Substitutions in a nanobody designed against Pseudoalteromonas succinylglutamate desuccinylase

The nanobody covers a largely hydrophobic surface of Pseudoalteromonas succinylglutamate desuccinylase, formed mainly by two helices and the neighbouring loops. Prolines, leucines and aromatic rings make up much of the patch, and the loops add several acidic side chains. Every structure and binding effect described here is a computational prediction, not a measurement.

Target sequence: MQVTQSHAPDAPPVHQPKTARASSNVDVLPSIYQPAHNIVIWKRALDSTIRGQIQTLIQAQPNLALTSTVSAKSVLHTLQSNFDNHQDYQALFSDISTLVDMFSCLLDCEHVGLRLKVISQAMCPRFHVDRVPVRLVTTYQGPGSQWLAHADADYSKLGSGNQGLSDEKSGLYRHAEYIHQLQAGDVALLKGQLWPDGEHSALVHRSPPQHDQQPRLLLTLDGIF

Starting nanobody sequence: EVQLVESGGGLVQPGGSLTLSCAASGFTFYAPRMAWYRQAPGKKRELVAGIKFLGGAVYMDSVKGRFTISRDNAKNSVYLQMNSLRAEDTAVYYCATSKKIEFRQGFDEEDFDLWGQGTLVTVSS

Predicted complex (target, then binder):
């Protein structure tokens, strides 16, 4: 016997703000398919071996900006071929390979756009939304990405809508307590504007402002569909 | 309770067209994959077409160019436009998906744990 409601039980939630979902369990990542969330966060701590390799990489390549199209099958080779001393980064590269495999499986994209970048310059970054369906971000060292909850952001103030004002003055958010920040090691999936029904609910985020030029190692993955 | 209900089957002449629809109810998430399977009398059930949430469609070779799968993500509904129908397309057509979200997202019959009751398509002069 089917129990039915008179409203559309298979329709997405009507006009409710999107929320975050976070857990230390990696199985939180599939929750990206729930319409209620525009960000899902796998909270994790990196062990001392990978942290040491990250520090060595940042010191050796303070201007690293690797961009490559990879697959779960090709990513380890691509990483190894782009670094002369690749044995020094084995645990880091294994972690990146695992994230590519998980992302490609979860979102069913054979090819993944990978960006691995050391960011050490002082910046005044702007909050924005991504023009992709979904992005994986993780900061291996340094402060993580900042983000605004869907309900706490005025999307009309993004981009040119800020009328030349800074994010602090445009009315994009009411005050600094509304800014959330990912921790180093956290793995987040961020819905972008091209996610179905994401045009007005994509996750608003930015790189954190840097005052002391502390180096960050940022990984982003984009699906190629 | 999560359910799939097919509709749009019927009798059609060779060269004709039909549109199959699959209405989904009770889902709390966007289904990552949805598919149409068919089973002709005396034959094994076979994948006709599959569609991913983020685009991508797959087709069995014999229907490429004639059939088009599409989906309405807001409704978790899936459609199969069947053109240039042939007698060998006669079968019961089933809509399929999964009731849960996992990392593995395949189009093998074993990857689907929710099936509709089927709708009969008969291509006959």
């Amino acid at each position: 016997m089917q129990v039915t409601q008179s409203h559309a039980p298979d329709a997405p939630p009507v006009h409710q703000p999107k929320t975050a979902r976070a857990s230390s369990n990696v199985d939180v990542l599939p929750s990206i398919y729930q319409p209620a969330h525009n960000i899902v966060i796998w909270k994790r701590a990196l062990d001392s071996t990978i942290r040491g390799q990250i520090q060595t990489l940042i010191q050796a390549q303070p201007n690293l900006a690797l961009t490559s199209t990879v697959s779960a099958k090709s990513v380890l080779h691509t990483l190894q071929s782009n670094f002369d001393n690749h044995q020094d980064y084995q645990a880091l590269f294994s972690d990146i390979s695992t994230l590519v495999d998980m992302f490609s499986c979860l979102l069913d994209c054979e090819h993944v756009g990978l960006r691995l970048k050391v960011i050490s310059q002082a910046m005044c970054p702007r909050f924005h939304v991504d023009r992709v369906p979904v992005r994986l971000v993780t900061t291996y060292q340094g402060p993580g990405s900042q983000w605004l909850a869907h309900a706490d952001a005025d999307y009309s103030k993004l981009g040119s809508g800020n009328q030349g004002l800074s994010d602090e003055k445009s009315g994009l958010y009411r005050h600094a307590e509304y800014i959330h920040q990912l921790q180093a090691g956290d793995v987040a999936l961020l819905k972008g504007q091209l996610w179905p029904d994401g045009e007005h609910s994509a996750l608003v985020h930015r790189s954190p402002p840097q005052h002391d030029q502390q180096p960050r190692l940022l990984l982003t993955l984009d699906g190629i569909f | 309770e999560v359910q799939l209900v097919e509709s749009g089957g019927g009798l059609v002449q060779p060269g004709g067209s039909l549109t199959l629809s699959c209405a989904a109810s009770g889902f709390t998430f966007y289904a990552p994959r949805m598919a149409w399977y068919r089973q002709a009398p005396g034959k094994k059930r076979e994948l006709v077409a599959g569609i991913k949430f983020l685009g991508g469609a797959v087709y069995m070779d014999s229907v490429k160019g004639r059939f088009t799968i599409s989906r309405d993500n807001a409704k978790n509904s899936v459609y199969l436009q069947m053109n240039s129908l042939r007698a060998e397309d006669t079968a019961v057509y089933y809509c399929a998906t999964s009731k849960k979200i996992e990392f593995r997202q395949g189009f093998d019959e074993e990857d689907f744990d929710l099936w509709g009751q089927g709708t009969l398509v008969t291509v006959s002069s």

Residues are numbered sequentially along each chain, not by an antibody scheme. In the starting design, which is the first lead, CDR1 residues Phe29, Tyr30 and Pro32 lie along target Tyr33, Gln34 and Pro35. Binder Arg33 and Lys52 both form salt bridges with target Asp108. Phe53 and Leu54 of CDR2 cover the area around target Trp195, while Ile101 and Phe103 of CDR3 sit around target Pro30.

1. The E102F substitution boosts predicted affinity for the target. In CDR3, Glu102 only grazes target Leu106, whereas Phe102 rests against target Pro30, Cys105 and Leu106, a nonpolar surface that probably suits a ring better than a carboxylate. The pose shifts: binder Phe103 leaves target Leu29 and Pro30 and forms a backbone-to-backbone hydrogen bond with target Cys105, and binder Lys52 gains a hydrogen bond to the backbone of target Asp108. This variant becomes the current lead.

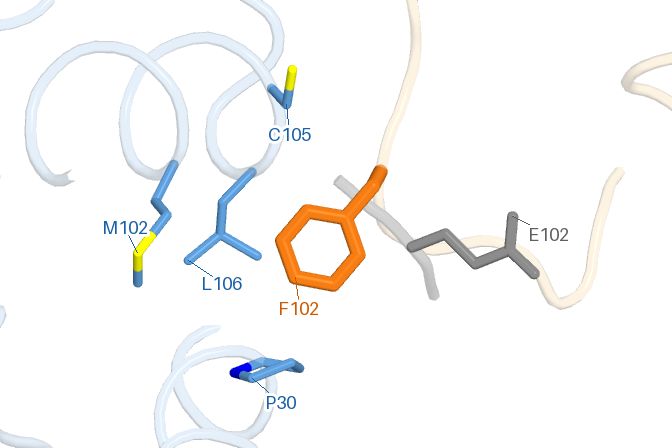
E102F near target Pro30, Met102, Cys105 and Leu106, with the previous binder laid onto the new pose (old side chain gray, new one orange, target residues blue). Each close-up shows one of several predicted models, with close polar atoms joined by dashes; the text follows the consensus of the predictions, so the two can differ.

2. If Q105F is introduced, binding is predicted to be impaired. Both the glutamine and the phenylalanine at this CDR3 position lie against target Glu110, so the ring finds no new partner. Binder Tyr30 gains packing with target Asp197, and the contacts offer no clear reason for the decline. The current lead is retained.

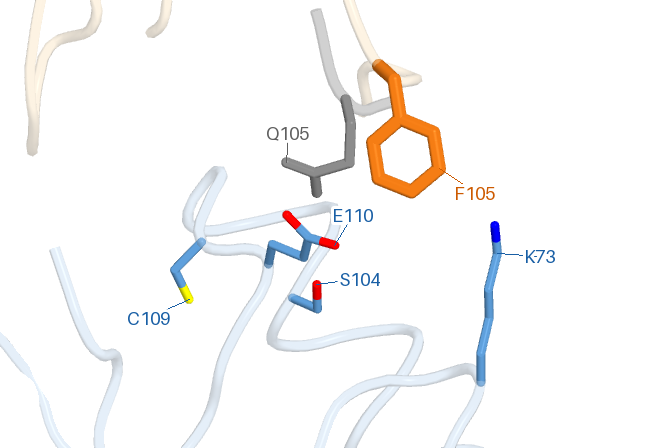
Q105F with target Lys73, Ser104, Cys109 and Glu110.

3. I101F, Q105F and G106T together, against the current lead: stronger predicted binding. Binder Phe101 meets target Pro30 and Tyr33, as the isoleucine does, and neither glycine nor threonine at binder position 106 makes a lasting contact. Binder Phe105 now extends beyond target Glu110 to Ser104 and Cys109. Since Q105F alone is unfavorable, its neighbours may help seat the ring, but the gain cannot be assigned to any one substitution. All three are carried forward with E102F in the current lead.

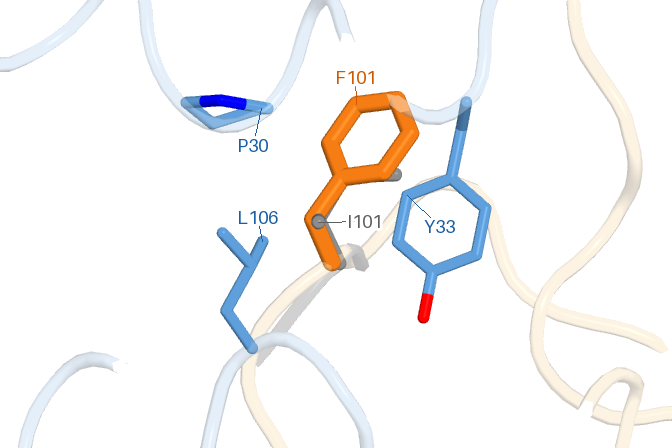
I101F with target Pro30, Tyr33 and Leu106.

4. The combination of L54F, F103A and F105R compromises modelled affinity. At binder position 54, phenylalanine trades target Leu107 for Pro196. Binder Ala103 lacks the backbone hydrogen bond to target Cys105, and binder Arg105 bonds to that cysteine's backbone instead of covering target Ser104, Cys109 and Glu110. The pose shifts, bringing binder Phe101 onto target Leu106 but costing CDR1 contacts with target Tyr33 and Gln34. The variant is not kept.

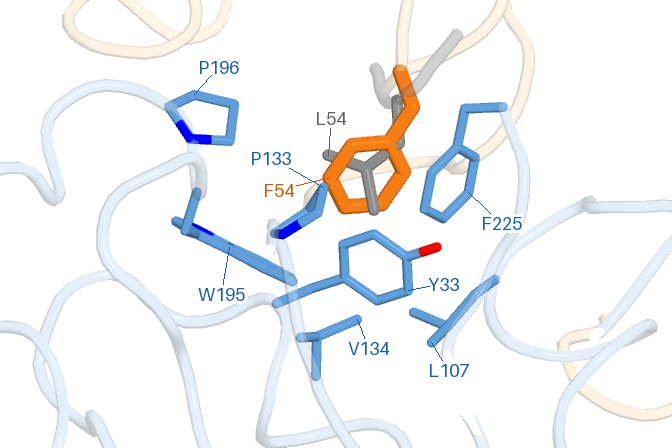
L54F among target Leu107, Pro133, Trp195, Pro196 and Phe225.

5. With F101V, F103G and F105R introduced, the computed verdict is severe impairment. Binder Val101 reaches target Pro30 but not Tyr33, and binder Gly103 loses the backbone bond to target Cys105. Binder Arg105 exchanges the ring's packing for hydrogen bonds to the backbone of target Cys105 and Leu106, while the salt bridge from binder Lys52 to target Asp108 disappears. Removing three rings at once plausibly leaves CDR3 poorly supported. The current lead stands.

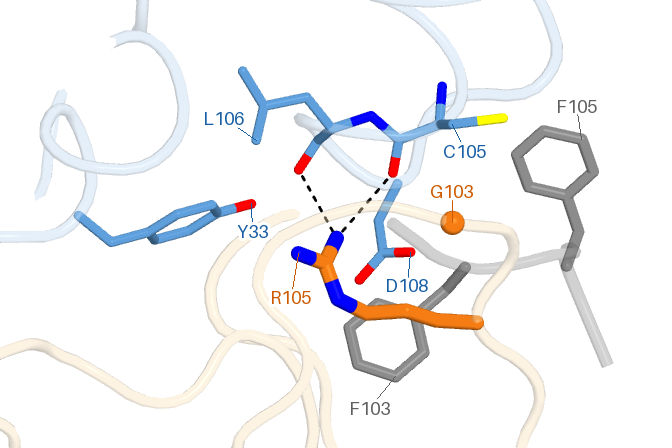
F105R and F103G near target Tyr33, Cys105, Leu106 and Asp108, with the previous binder superposed on the new pose.

6. R33Y against the current lead: much weaker predicted binding. The new CDR1 tyrosine touches target Asp108 and hydrogen-bonds to it, but a neutral side chain cannot reproduce the arginine's salt bridge. Binder Lys52 also loses its bond to the backbone of that aspartate. A new salt bridge from binder Arg104 to target Asp101 does not compensate, which suggests that positive charge is needed specifically beside target Asp108. The arginine stays.

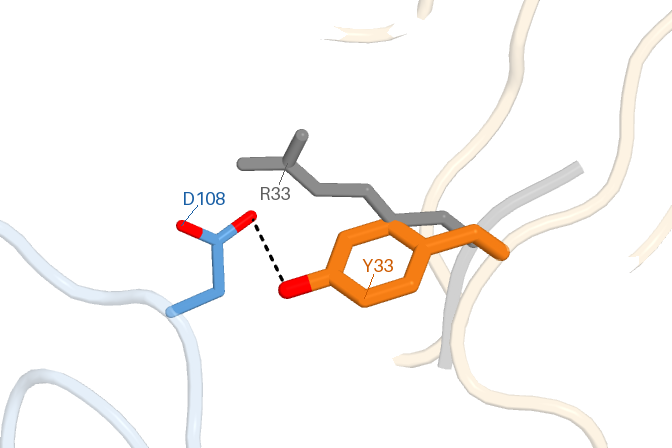
R33Y beside target Asp108.

7. The F101P substitution sharply reduces predicted affinity. Proline keeps the ring's partners, target Pro30 and Tyr33, but the adjacent binder Phe102 loses its hold on target Pro30, Cys105 and Leu106. Proline restricts backbone geometry, so it may reshape CDR3 enough to unseat its neighbour. The current lead keeps Phe101.

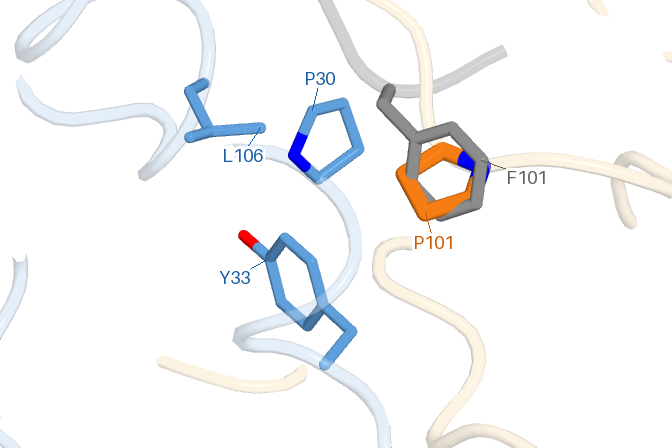
F101P with target Pro30, Tyr33 and Leu106.

8. If F102R is introduced, binding is expected to suffer greatly. Where the phenylalanine spans target Pro30, Cys105 and Leu106, arginine only brushes Pro30. Binder Phe103 picks up nonpolar contacts nearby but gives up its backbone bond to target Cys105. Taken with the starting glutamate, this suggests that a charge of either sign suits binder position 102 poorly. The substitution is dropped.

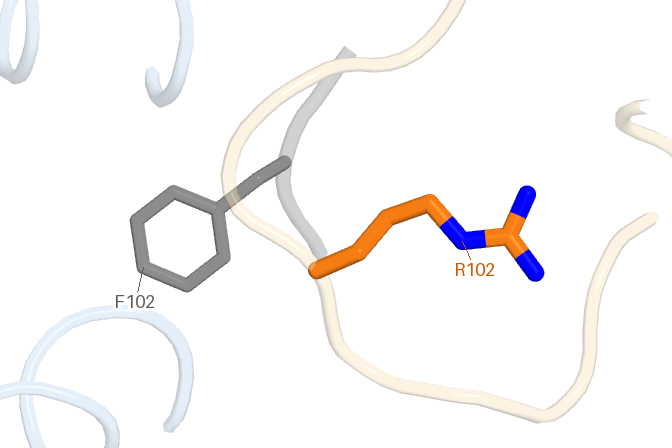
F102R, with the previous binder laid onto the new pose.

9. F29W, F53W and L54Y against the current lead: far weaker modelled binding. Binder Trp29 retains target Tyr33 and Gln34. Binder Trp53 adds packing with target Leu107, Pro133, Val134 and Phe225, along with hydrogen bonds to target Tyr33 and the Leu107 backbone. Binder Tyr54 loses target Leu107 and Trp195 and gains Leu194. The pose shifts, perhaps to accommodate the larger rings, but the contacts do not account for so large a decline. None of these substitutions is kept.

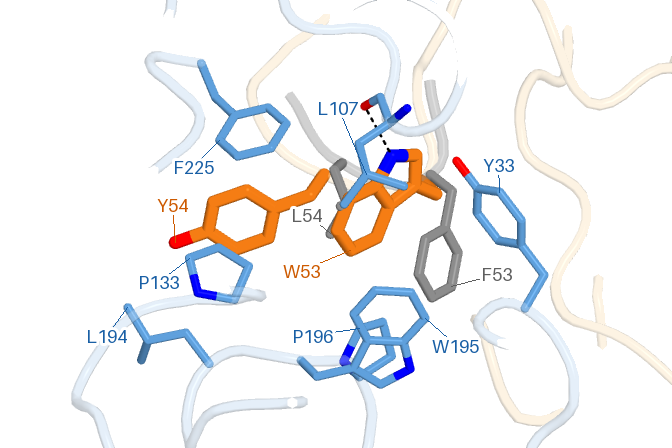
F53W and L54Y among target Tyr33, Leu107, Pro133, Leu194, Trp195, Pro196 and Phe225.

10. The F105Q substitution severely compromises computed affinity. The restored glutamine makes no lasting contact, giving up the ring's packing with target Ser104, Cys109 and Glu110. Target Cys105 loses both its contact with binder Phe102 and its hydrogen bond with binder Phe103, and new polar contacts from binder Arg104 do not make up for this. The comparison with variant 2 indicates that the value of binder Phe105 depends on I101F, G106T or both. The current lead is unchanged.

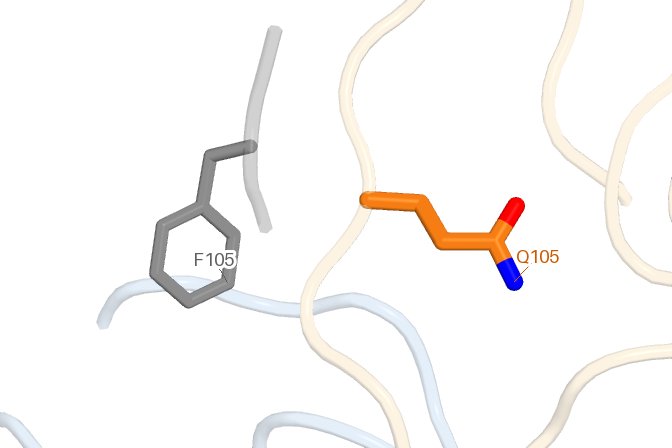
F105Q, with the previous binder superposed on the new pose.

11. If T28L, K52N and L54I are introduced, the prediction is a large loss of binding. In the current lead, Thr28 only skims target Gln34 and Pro35, Lys52 pairs with target Asp108, and Leu54 fits among target Leu107, Pro133, Trp195 and Phe225. The variant cannot be placed reliably on the target, so its contacts are unknown. Loss of the lysine's charge is one possible cause, although it is not isolated here. The variant is set aside.

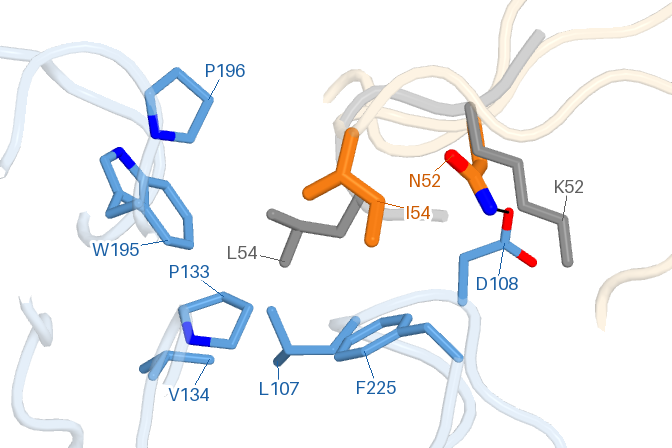
L54I and K52N with target Leu107, Asp108, Pro133, Trp195 and Phe225.

12. F53L, F101V and F105R against the current lead: much weaker computed binding. Binder Leu53 keeps target Tyr33, Trp195 and Pro196, and binder Val101 keeps target Pro30 and Tyr33 while adding Leu106. The visible loss is at binder position 105, where arginine finds no steady partner. The two smaller side chains may also bury less surface against the same target residues, but these effects cannot be separated. The current lead is retained.

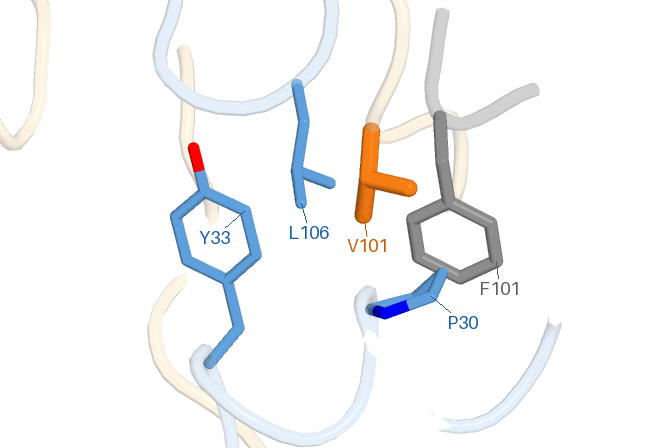
F101V with target Pro30, Tyr33 and Leu106.

13. Together, K52I, F102Y and F105K greatly lower predicted affinity. Binder Ile52 touches target Asp108 without the salt bridge or hydrogen bond. Binder Tyr102 holds no steady contact, possibly because its hydroxyl fits poorly on the nonpolar patch. Binder Lys105 forms a salt bridge with target Glu110 and hydrogen bonds to target Ser104 and the Cys109 backbone, yet these apparently fail to offset the losses. The variant is not carried forward.

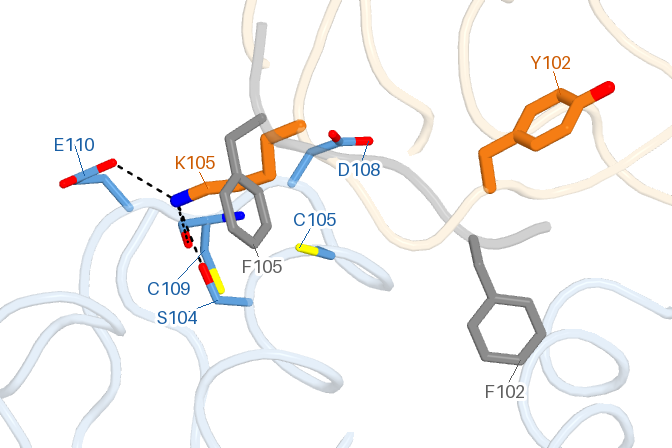
F105K and F102Y near target Ser104, Cys105, Asp108, Cys109 and Glu110, with the previous binder laid onto the new pose.

14. With F103M introduced, the modelled verdict is severe impairment. Binder Phe103 forms a backbone-to-backbone hydrogen bond with target Cys105, whereas methionine makes only glancing contact there. Both residues have the same backbone groups, so the ring probably acts indirectly, holding the loop in a shape that permits the bond. The current lead keeps Phe103.

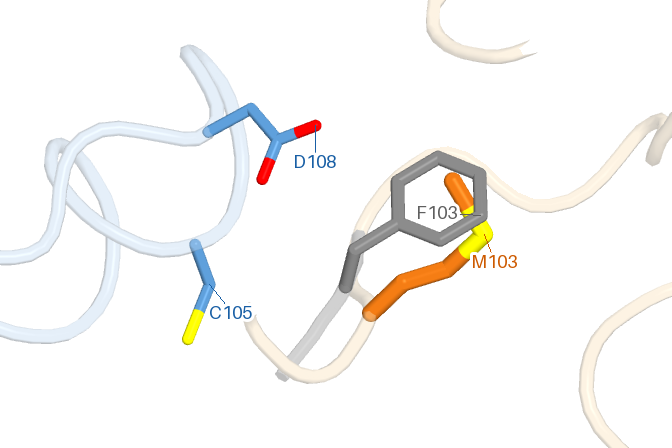
F103M with target Cys105 and Asp108.

15. K52Y against the current lead: far weaker predicted binding. The CDR2 tyrosine still lies against target Asp108 but forms neither the lysine's salt bridge nor its hydrogen bond to the backbone. CDR3 contacts also rearrange, with losses at target Ser104 and Cys105. As with R33Y, a neutral ring appears to be a poor replacement for a positive charge beside this aspartate. The lysine is retained.

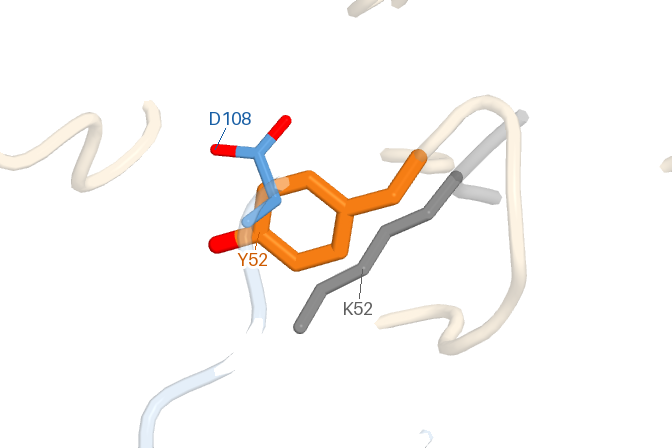
K52Y beside target Asp108.

The best design overall is variant 3, which carries I101F, E102F, Q105F and G106T. It is predicted to bind far better than the starting nanobody, and its interface is modelled with confidence.

Final nanobody sequence: EVQLVESGGGLVQPGGSLTLSCAASGFTFYAPRMAWYRQAPGKKRELVAGIKFLGGAVYMDSVKGRFTISRDNAKNSVYLQMNSLRAEDTAVYYCATSKKFFFRFTFDEEDFDLWGQGTLVTVSS

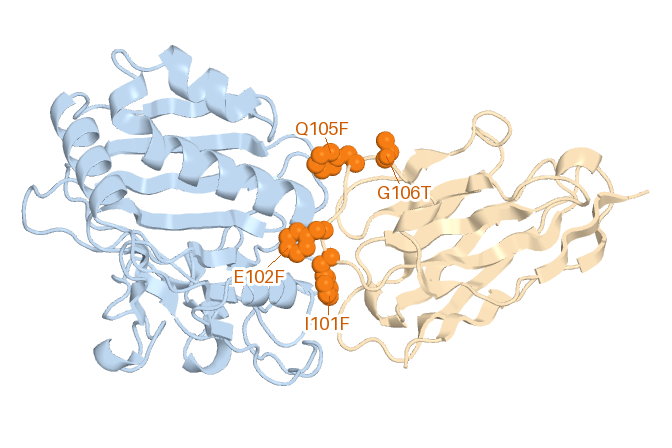
The whole final complex, with the target pale blue, the binder pale orange and the side chains that differ from the start as orange spheres.

The predictions favor a binder that combines charge pairing at target Asp108 with aromatic cover of the surrounding surface. Binder Arg33 and Lys52 supply the positive charges, and tyrosine replaces neither. In CDR3, phenylalanine is favored at 101 against target Pro30 and Tyr33, at 102 against target Pro30, Cys105 and Leu106, and at 103, whose backbone bonds to target Cys105. Binder Phe105, lying over target Ser104, Cys109 and Glu110, is favored once Phe101 and Thr106 are also in the loop.

Binder Phe29, Tyr30 and Pro32 around target Tyr33, and binder Phe53 and Leu54 around target Trp195, complete the interface with largely hydrophobic side chains, although none is tested alone. The predictions disfavor enlarging binder positions 29, 53 and 54 together, placing proline at 101 or a charge at 102, and removing the ring at 103. New contacts elsewhere are not expected to make up for losing the salt bridges to target Asp108 or the seating of CDR3.